# Side-chain swaps in a nanobody against a bacterial GFA family protein

The site on this bacterial GFA family protein posed a problem of mixed chemistry. Its strands and loops placed hydrophobic side chains among charged ones and exposed backbone, so a binder had to cover nonpolar surface while satisfying polar groups that would otherwise bond to water.

Target sequence: MISGTCHCKSVAFEIDKDTLSVRYCYCETCRKLSGADYSSVARVSRERFRITRGDENLLCYESRPGKNRFHCSKCFSPIYVITGNETTFLRVRLGLLDGEPKVDVTGHMWVSEKPAWRTIEDDLPIYTHEYTGDSLL

Starting nanobody: QVQLQESGGGLVQAGGSLRLSCAASGSVSSRLFITWYRQAPGKQREWVATMNPNGRLSYASSVEGRFTLSRDNAKNTVYLQMNSLKPEDTAVYYCNLLQNGRFYWGQGTQVTVSS

The predicted pose of the binder on its target:
């Protein structure tokens, strides 16, 4: 069981897994909504995720049709994202995890929008866009 | 603890209208996040429309302008008004509620549009 909290601790969640698979996203939307040069997201089966505290304290922002992003209303920590076309998974922000659960970082998405000041220094797969299973094409 | 019941499906001629209902019961939040999906035989489940907790309505491009979401707050019921129906709209329509980070599904209601 992996748990996470927003900065002010008004929102808490659980993931029924021991290890998370994580990708970094460099797209402009992810950078602006993170306030950082990338975002770290875990794809989690919808049935393994639950909000344990503060569901009523979540703000929802629809960044495009069907893509709804949930944030803490008090401290603005980004919590998770629902995409209408993705019926079995959701995406959770890695920075909210409590403790040091096992994380398997599997690659970099949207490298075509990565800012020049950020250097990728690992050997992980690189994708120009959001692809599952595909490398740079 | 949350249960969803879809209703309002049926057989209709092309160009006709139907109104689907999604009634939520049990420990239901007033901030509804309700999504309609549909699944035609042999196809993947397809997103149709969403009412998010802010009351914002969004639609798939294939139904925009023809389908309309609305809500009866007194009954925790969300409606999908389907106008100008086409044979391509034939599917089982499912209501989905997101609450406490969990997803609740109804059993579905069949919509059949004849040419």
């Amino acid at each position: 069981m992996i748990s996470g909290t927003c900065h002010c601790k008004s929102v808490a969640f659980e993931i029924d897994k021991d290890t998370l698979s994580v990708r970094y996203c460099y797209c402009e939307t992810c950078r602006k909504l993170s306030g950082a040069d990338y975002s770290s997201v875990a794809r989690v089966s919808r049935e393994r995720f639950r909000i344990t505290r503060g569901d009523e304290n979540l703000l929802c922002y629809e960044s495009r049709p069907g893509k709804n992003r949930f944030h803490c209303s008090k401290c603005f920590s980004p919590i998770y994202v629902i995409t209408g076309n993705e019926t079995t998974f959701l995406r959770v922000r890695l920075g909210l995890l409590d403790g040091e659960p096992k994380v398997d970082v599997t690659g970099h998405m949207w490298v075509s929008e990565k800012p020049a000041w950020r250097t990728i220094e690992d050997d992980l797969p690189i994708y120009t866009h959001e692809y599952t299973g595909d490398s740079l094409l | 603890q949350v249960q969803l019941q879809e209703s309002g499906g049926g057989l209709v001629q092309a160009g006709g209208s139907l109104r689907l209902s999604c009634a939520a019961s049990g420990s239901v939040s007033s901030r509804l996040f309700i999504t309609w999906y549909r699944q035609a035989p042999g196809k993947q489940r397809e997103w149709v429309a969403t009412m998010n907790p802010n009351g914002r309505l969004s639609y798939a491009s294939s139904v925009e302008g023809r389908f309309t979401l609305s809500r009866d707050n007194a009954k925790n019921t969300v409606y999908l008004q389907m106008n100008s129906l086409k044979p391509e709209d034939t599917a089982v329509y499912y209501c989905n509620l997101l609450q406490n980070g969990r997803f609740y599904w109804g059993q579905g209601t069949q919509v059949t549009v004849s040419s």

All structures and binding changes were computational predictions, not measurements. Each candidate was compared with its parent, the best design up to that point. Swaps were always in the binder, and numbering is sequential along each chain rather than by an antibody scheme.

## Proline 53 to aspartate and asparagine 100 to aspartate

Pro53 in CDR2 rested on target Cys60, while the backbone of Asn100 in CDR3 hydrogen-bonded to target Ile51 and Asp55. With both aspartates introduced, binding was predicted to weaken. Asp53 only grazed the target, and Asp100 kept its bonds but brought negative charge near Asp55. Lost packing or repulsion could have been responsible.

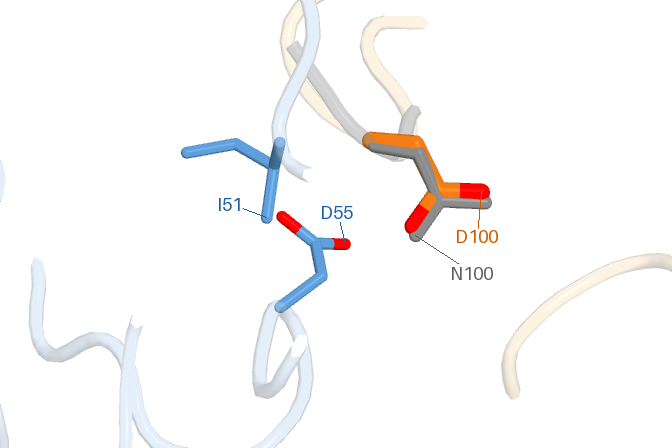
Asparagine 100 to aspartate beside target Ile51 and Asp55, with the old side chain gray, the new orange and target residues blue. Here and below, any dashes link polar atoms that lie close in one sampled model; the description keeps to bonds found in a majority of the models.

## Serine 58 to arginine and phenylalanine 103 to tyrosine

Ser58 in CDR2 hydrogen-bonded to target Glu62, and Phe103 in CDR3 lay against target Arg46, Ile82 and Leu90. Carrying arginine and tyrosine, the binder was expected to bind far less readily. No reliable pose emerged, so crowding by arginine or burial of the tyrosine hydroxyl remained conjecture.

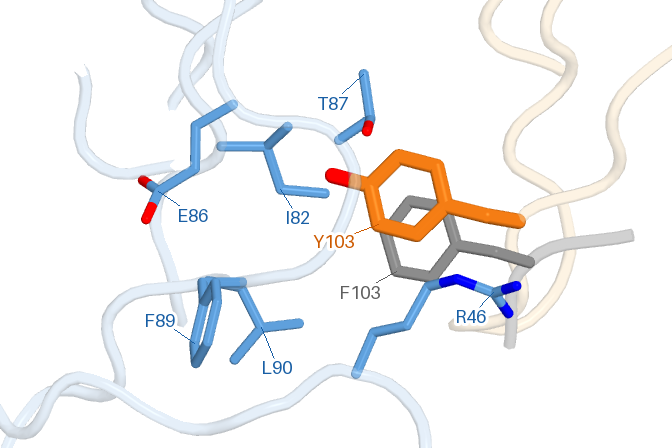
Phenylalanine 103 to tyrosine near target Arg46, Ile82 and Leu90.

## Leucine 98 to histidine and asparagine 100 to tyrosine

Leu98 in CDR3 touched target Phe70 and Ile82, and Asn100 held target Ile51 and Asp55. Histidine and tyrosine made for a better predicted binder, which became the parent. His98 kept the packing and added a hydrogen bond to target Tyr80, whereas Tyr100 reproduced the earlier contacts. The added bond was a plausible cause, although neither swap was tested alone.

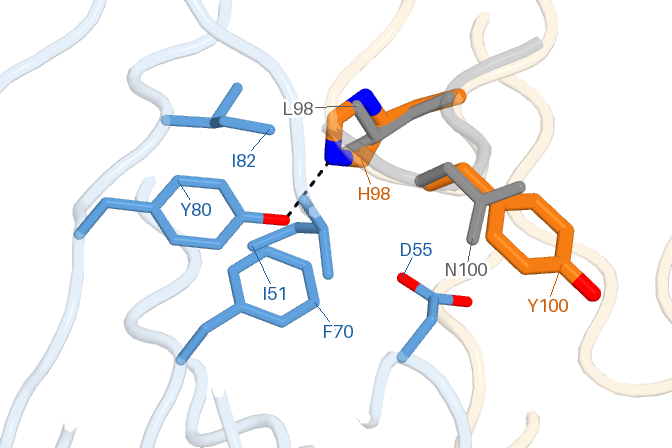
Leucine 98 to histidine and asparagine 100 to tyrosine, with target Ile51, Asp55, Phe70, Tyr80 and Ile82.

## Asparagine 54 to glutamate

Asn54 in CDR2 hydrogen-bonded to the backbone of target Cys60. The glutamate variant's computed binding was on par with that of the parent, which was retained. Glu54 preserved the bond and added packing against Cys60, apparently to little effect.

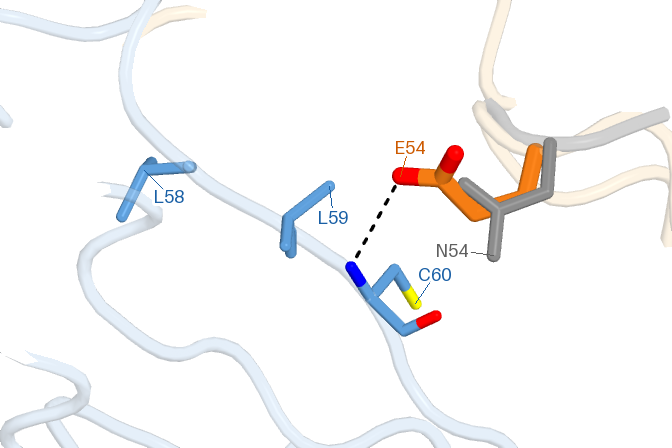
Asparagine 54 to glutamate beside target Leu58, Leu59 and Cys60.

## Asparagine 52 to valine, serine 58 to glycine and arginine 102 to leucine

In CDR2, Asn52 and Ser58 hydrogen-bonded to target Asn68 and Glu62, respectively; in CDR3, Arg102 leaned on target Arg50. The three swaps were predicted to render the binder far less potent. Its placement was uncertain, but valine and glycine cannot form side-chain hydrogen bonds, which may have loosened CDR2.

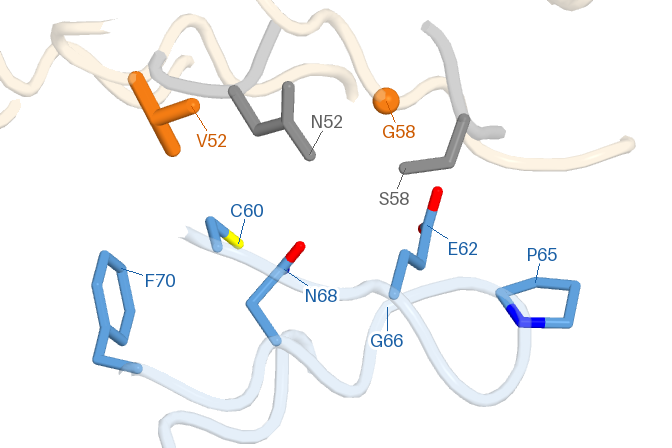
Asparagine 52 to valine and serine 58 to glycine near target Cys60, Glu62, Pro65 and Asn68.

## Arginine 102 to tyrosine

Arg102 lay against target Arg50, both positively charged. The modelled effect of tyrosine was a reduction in binding. Tyr102 still met Arg50, but binder Tyr37 lost a hydrogen bond to the backbone of target Gly84, and binder His98 left target Phe70. These shifts may have outweighed any relief of repulsion.

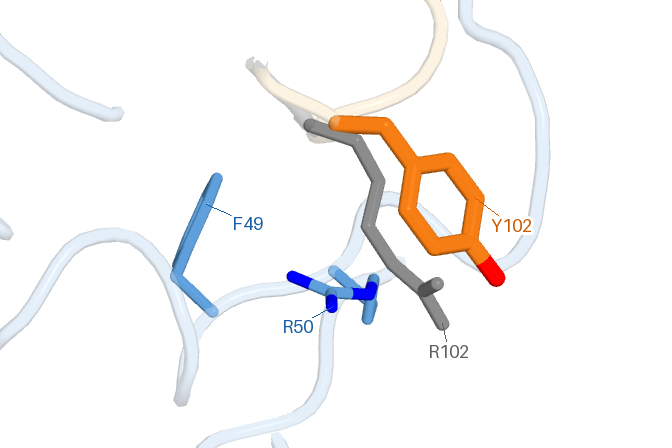
Arginine 102 to tyrosine beside target Phe49 and Arg50.

## Phenylalanine 103 to tryptophan

Phe103 sat among target Arg46, Ile82 and Leu90. When tryptophan was introduced, predicted binding weakened. Trp103 no longer touched Leu90, and the hydrogen bonds from binder Tyr37 and Tyr100 to the target disappeared, suggesting that the larger ring shifted the interface.

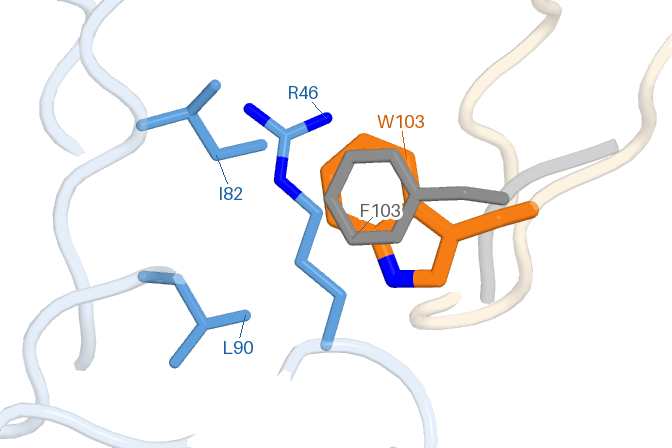
Phenylalanine 103 to tryptophan among target Arg46, Ile82 and Leu90.

## Phenylalanine 33 to methionine, proline 53 to aspartate and serine 58 to valine

Phe33 in CDR1 covered target Asn68 and Phe70, Pro53 met target Cys60, and Ser58 bonded to target Glu62. So altered, the binder was computed to bind far less readily. It could not be placed reliably, and the loss of a ring, the added charge and the missing hydroxyl were all possible causes.

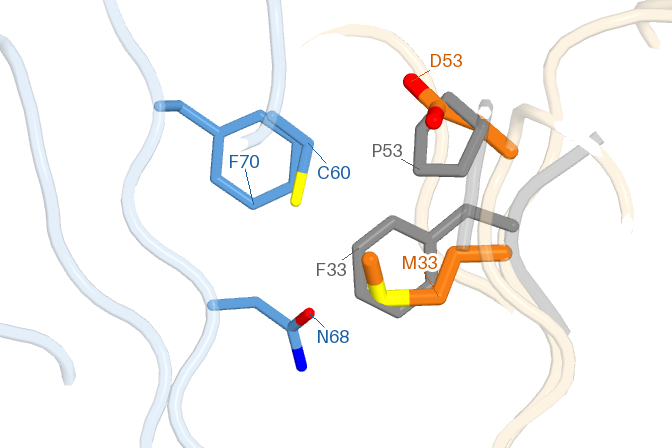
Phenylalanine 33 to methionine and proline 53 to aspartate near target Cys60, Asn68 and Phe70.

## Arginine 31 to phenylalanine, tyrosine 59 to histidine and glycine 101 to glutamate

Arg31 in CDR1 formed a salt bridge with target Asp55. Tyr59 in CDR2 brushed target Pro65, and Gly101 in CDR3 skimmed target residues including Ile51, Asp55 and Tyr80. These swaps made for a far worse predicted binder, with no dependable pose. Removing the salt bridge or crowding the glycine's surroundings could have contributed.

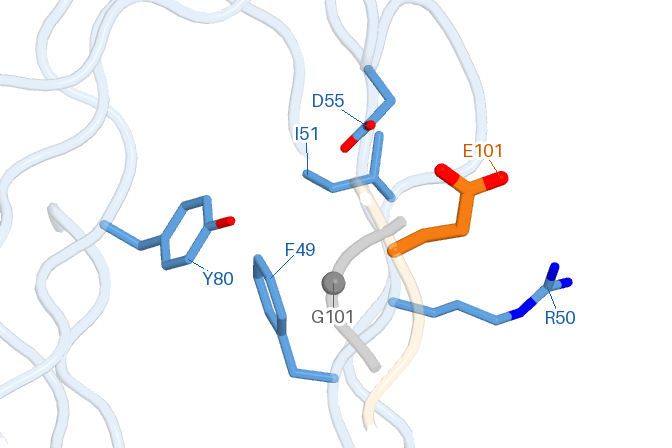
Glycine 101 to glutamate, laid onto the parent's pose, near target Phe49, Arg50, Ile51, Asp55 and Tyr80.

## Tyrosine 59 to phenylalanine and glycine 101 to aspartate

Tyr59 and Gly101 made only the glancing contacts just described. This variant's modelled binding was far weaker than the parent's, and its pose was unresolved. Since phenylalanine removed only a hydroxyl, suspicion fell on placing an acid in the confined space near target Asp55, although that swap was not isolated.

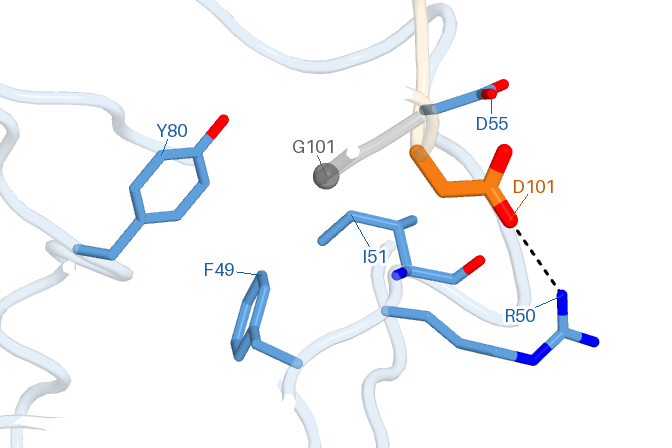
Glycine 101 to aspartate near target Ile51, Asp55 and Tyr80.

## Glutamine 99 to asparagine

Gln99 in CDR3 scarcely reached target Asp55. Asparagine was predicted to leave the binder less potent. Asn99 made no persistent contact, and neighbouring Tyr100 lost its backbone bonds to target Ile51 and Asp55. Glutamine had perhaps supported the loop's shape.

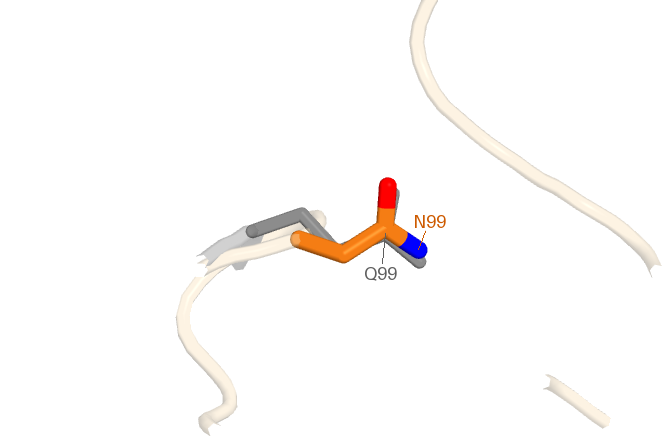
Glutamine 99 to asparagine, with no target residue close enough to draw.

## Tyrosine 100 to methionine

Tyr100 lay against target Asp55 and bonded through its backbone to that residue and target Ile51. The computed effect of methionine was neutral, and the parent was kept. Met100 preserved these contacts, suggesting that the backbone mattered more here than an aromatic ring.

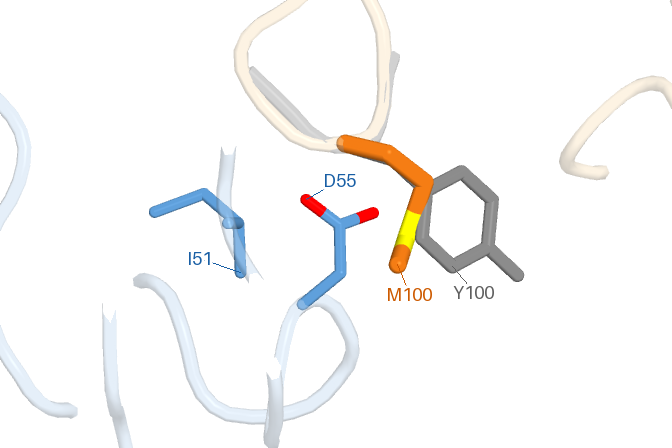
Tyrosine 100 to methionine beside target Ile51 and Asp55.

## Isoleucine 34 to methionine, asparagine 54 to glutamate and arginine 56 to asparagine

Ile34 in CDR1 had no lasting target contact, Asn54 bonded to target Cys60, and Arg56 in CDR2 formed a salt bridge with target Glu62. With all three swaps introduced, predicted binding improved, and this candidate became the parent. Met34 stayed out of contact, Glu54 added packing against Cys60, and Asn56 gave up the salt bridge. The contacts did not explain the gain, particularly as Glu54 alone had been neutral.

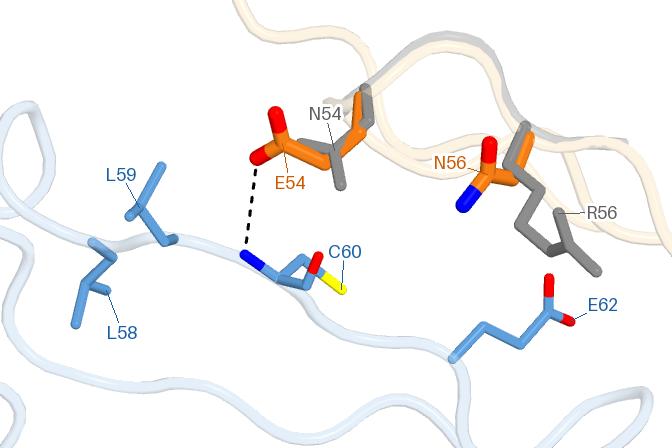
Asparagine 54 to glutamate and arginine 56 to asparagine near target Leu58, Leu59, Cys60 and Glu62.

## Arginine 31 to methionine and tyrosine 100 to lysine

Arg31 hydrogen-bonded to the backbone of target Asp55 and Leu58, and Tyr100 held target Ile51 and Asp55. Bearing methionine and lysine, the binder was expected to bind less readily. Met31 disengaged, while Lys100 lost the bond to Asp55 and formed no salt bridge. Binder Tyr37 also lost its bond to target Gly84. The thinner hydrogen-bond network probably contributed.

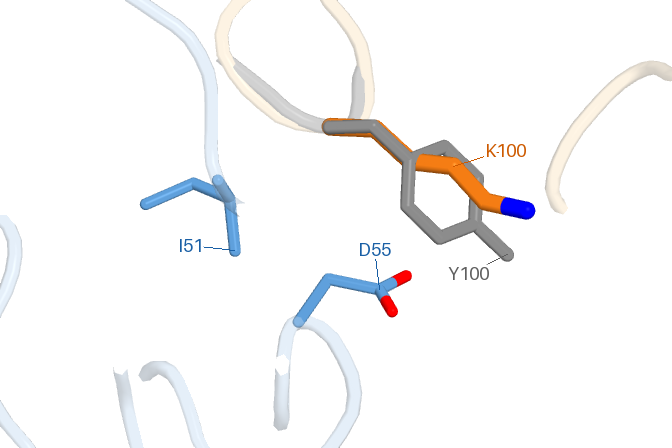
Tyrosine 100 to lysine beside target Ile51 and Asp55.

## Arginine 31 to asparagine, arginine 102 to asparagine and phenylalanine 103 to aspartate

Both arginines bonded to target backbone, Arg102 now at Glu47 and Phe49, while Phe103 covered target Arg46, Ile82 and Leu90. The swaps made for a worse modelled binder. Neither asparagine kept those bonds, and Asp103 gained a salt bridge to Arg46 but abandoned Ile82 and Leu90. The new charge pair apparently could not repay these and more distant losses.

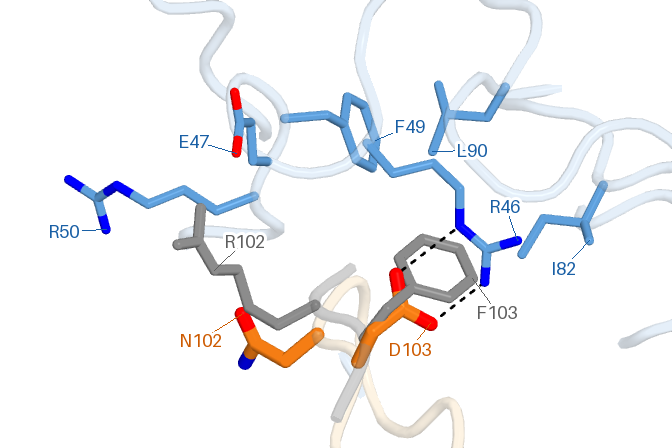
Phenylalanine 103 to aspartate and arginine 102 to asparagine near target Arg46, Glu47, Arg50, Ile82 and Leu90.

## Proline 53 to isoleucine

Pro53 packed only against target Cys60. The isoleucine variant's predicted binding was stronger than the parent's, and the swap was kept. Ile53 reached target Leu58 and Phe70 as well as Cys60. This broader hydrophobic contact probably outweighed the loss of binder Tyr37's bond to target Gly84.

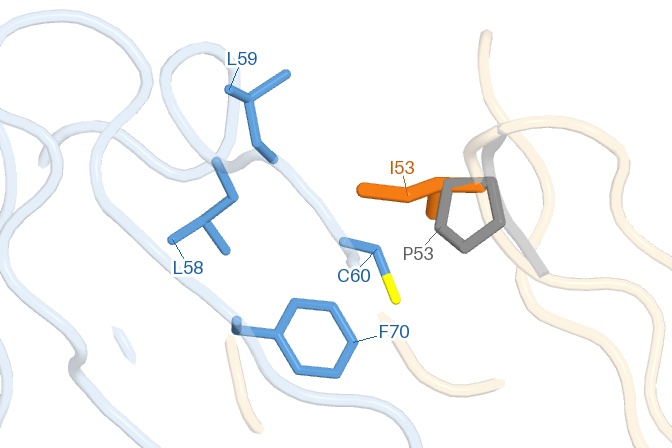
Proline 53 to isoleucine beside target Leu58, Leu59, Cys60 and Phe70.

## The resulting design and the target's preferences

The best design overall was: QVQLQESGGGLVQAGGSLRLSCAASGSVSSRLFMTWYRQAPGKQREWVATMNIEGNLSYASSVEGRFTLSRDNAKNTVYLQMNSLKPEDTAVYYCNLHQYGRFYWGQGTQVTVSS

It carried Met34, Ile53, Glu54, Asn56, His98 and Tyr100, and was predicted to bind far better than the starting nanobody, with a confidently modelled interface.

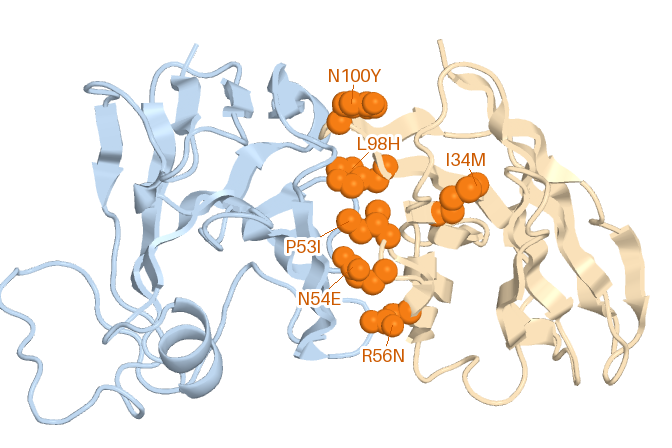
The final complex, with the target pale blue, the binder pale orange and side chains differing from the start as orange spheres.

The predictions favored fitted nonpolar side chains in two places: binder Phe33 and Ile53 around target Phe70, and binder Phe103 against target Ile82 and Leu90. Framework Tyr37 and Trp47, never varied, added packing against target loops. Alongside these, the favored binder used Asn52, Ser58 and His98 to hydrogen-bond to target Asn68, Glu62 and Tyr80, respectively, and the long side chains of Arg31 and Arg102 to reach target backbone. Binder position 54 accepted asparagine or glutamate. Position 100 bonded through its backbone and accepted tyrosine or methionine, with Gln99 and Gly101 best preserved on either side.

The predictions argued against enlarging binder Phe103 to tryptophan, shortening Gln99 or replacing Arg102 with tyrosine. Less certainly, because these swaps came in combination, they also disfavored replacing Arg31 or Ser58 and placing acids at binder positions 53, 100, 101 or 103.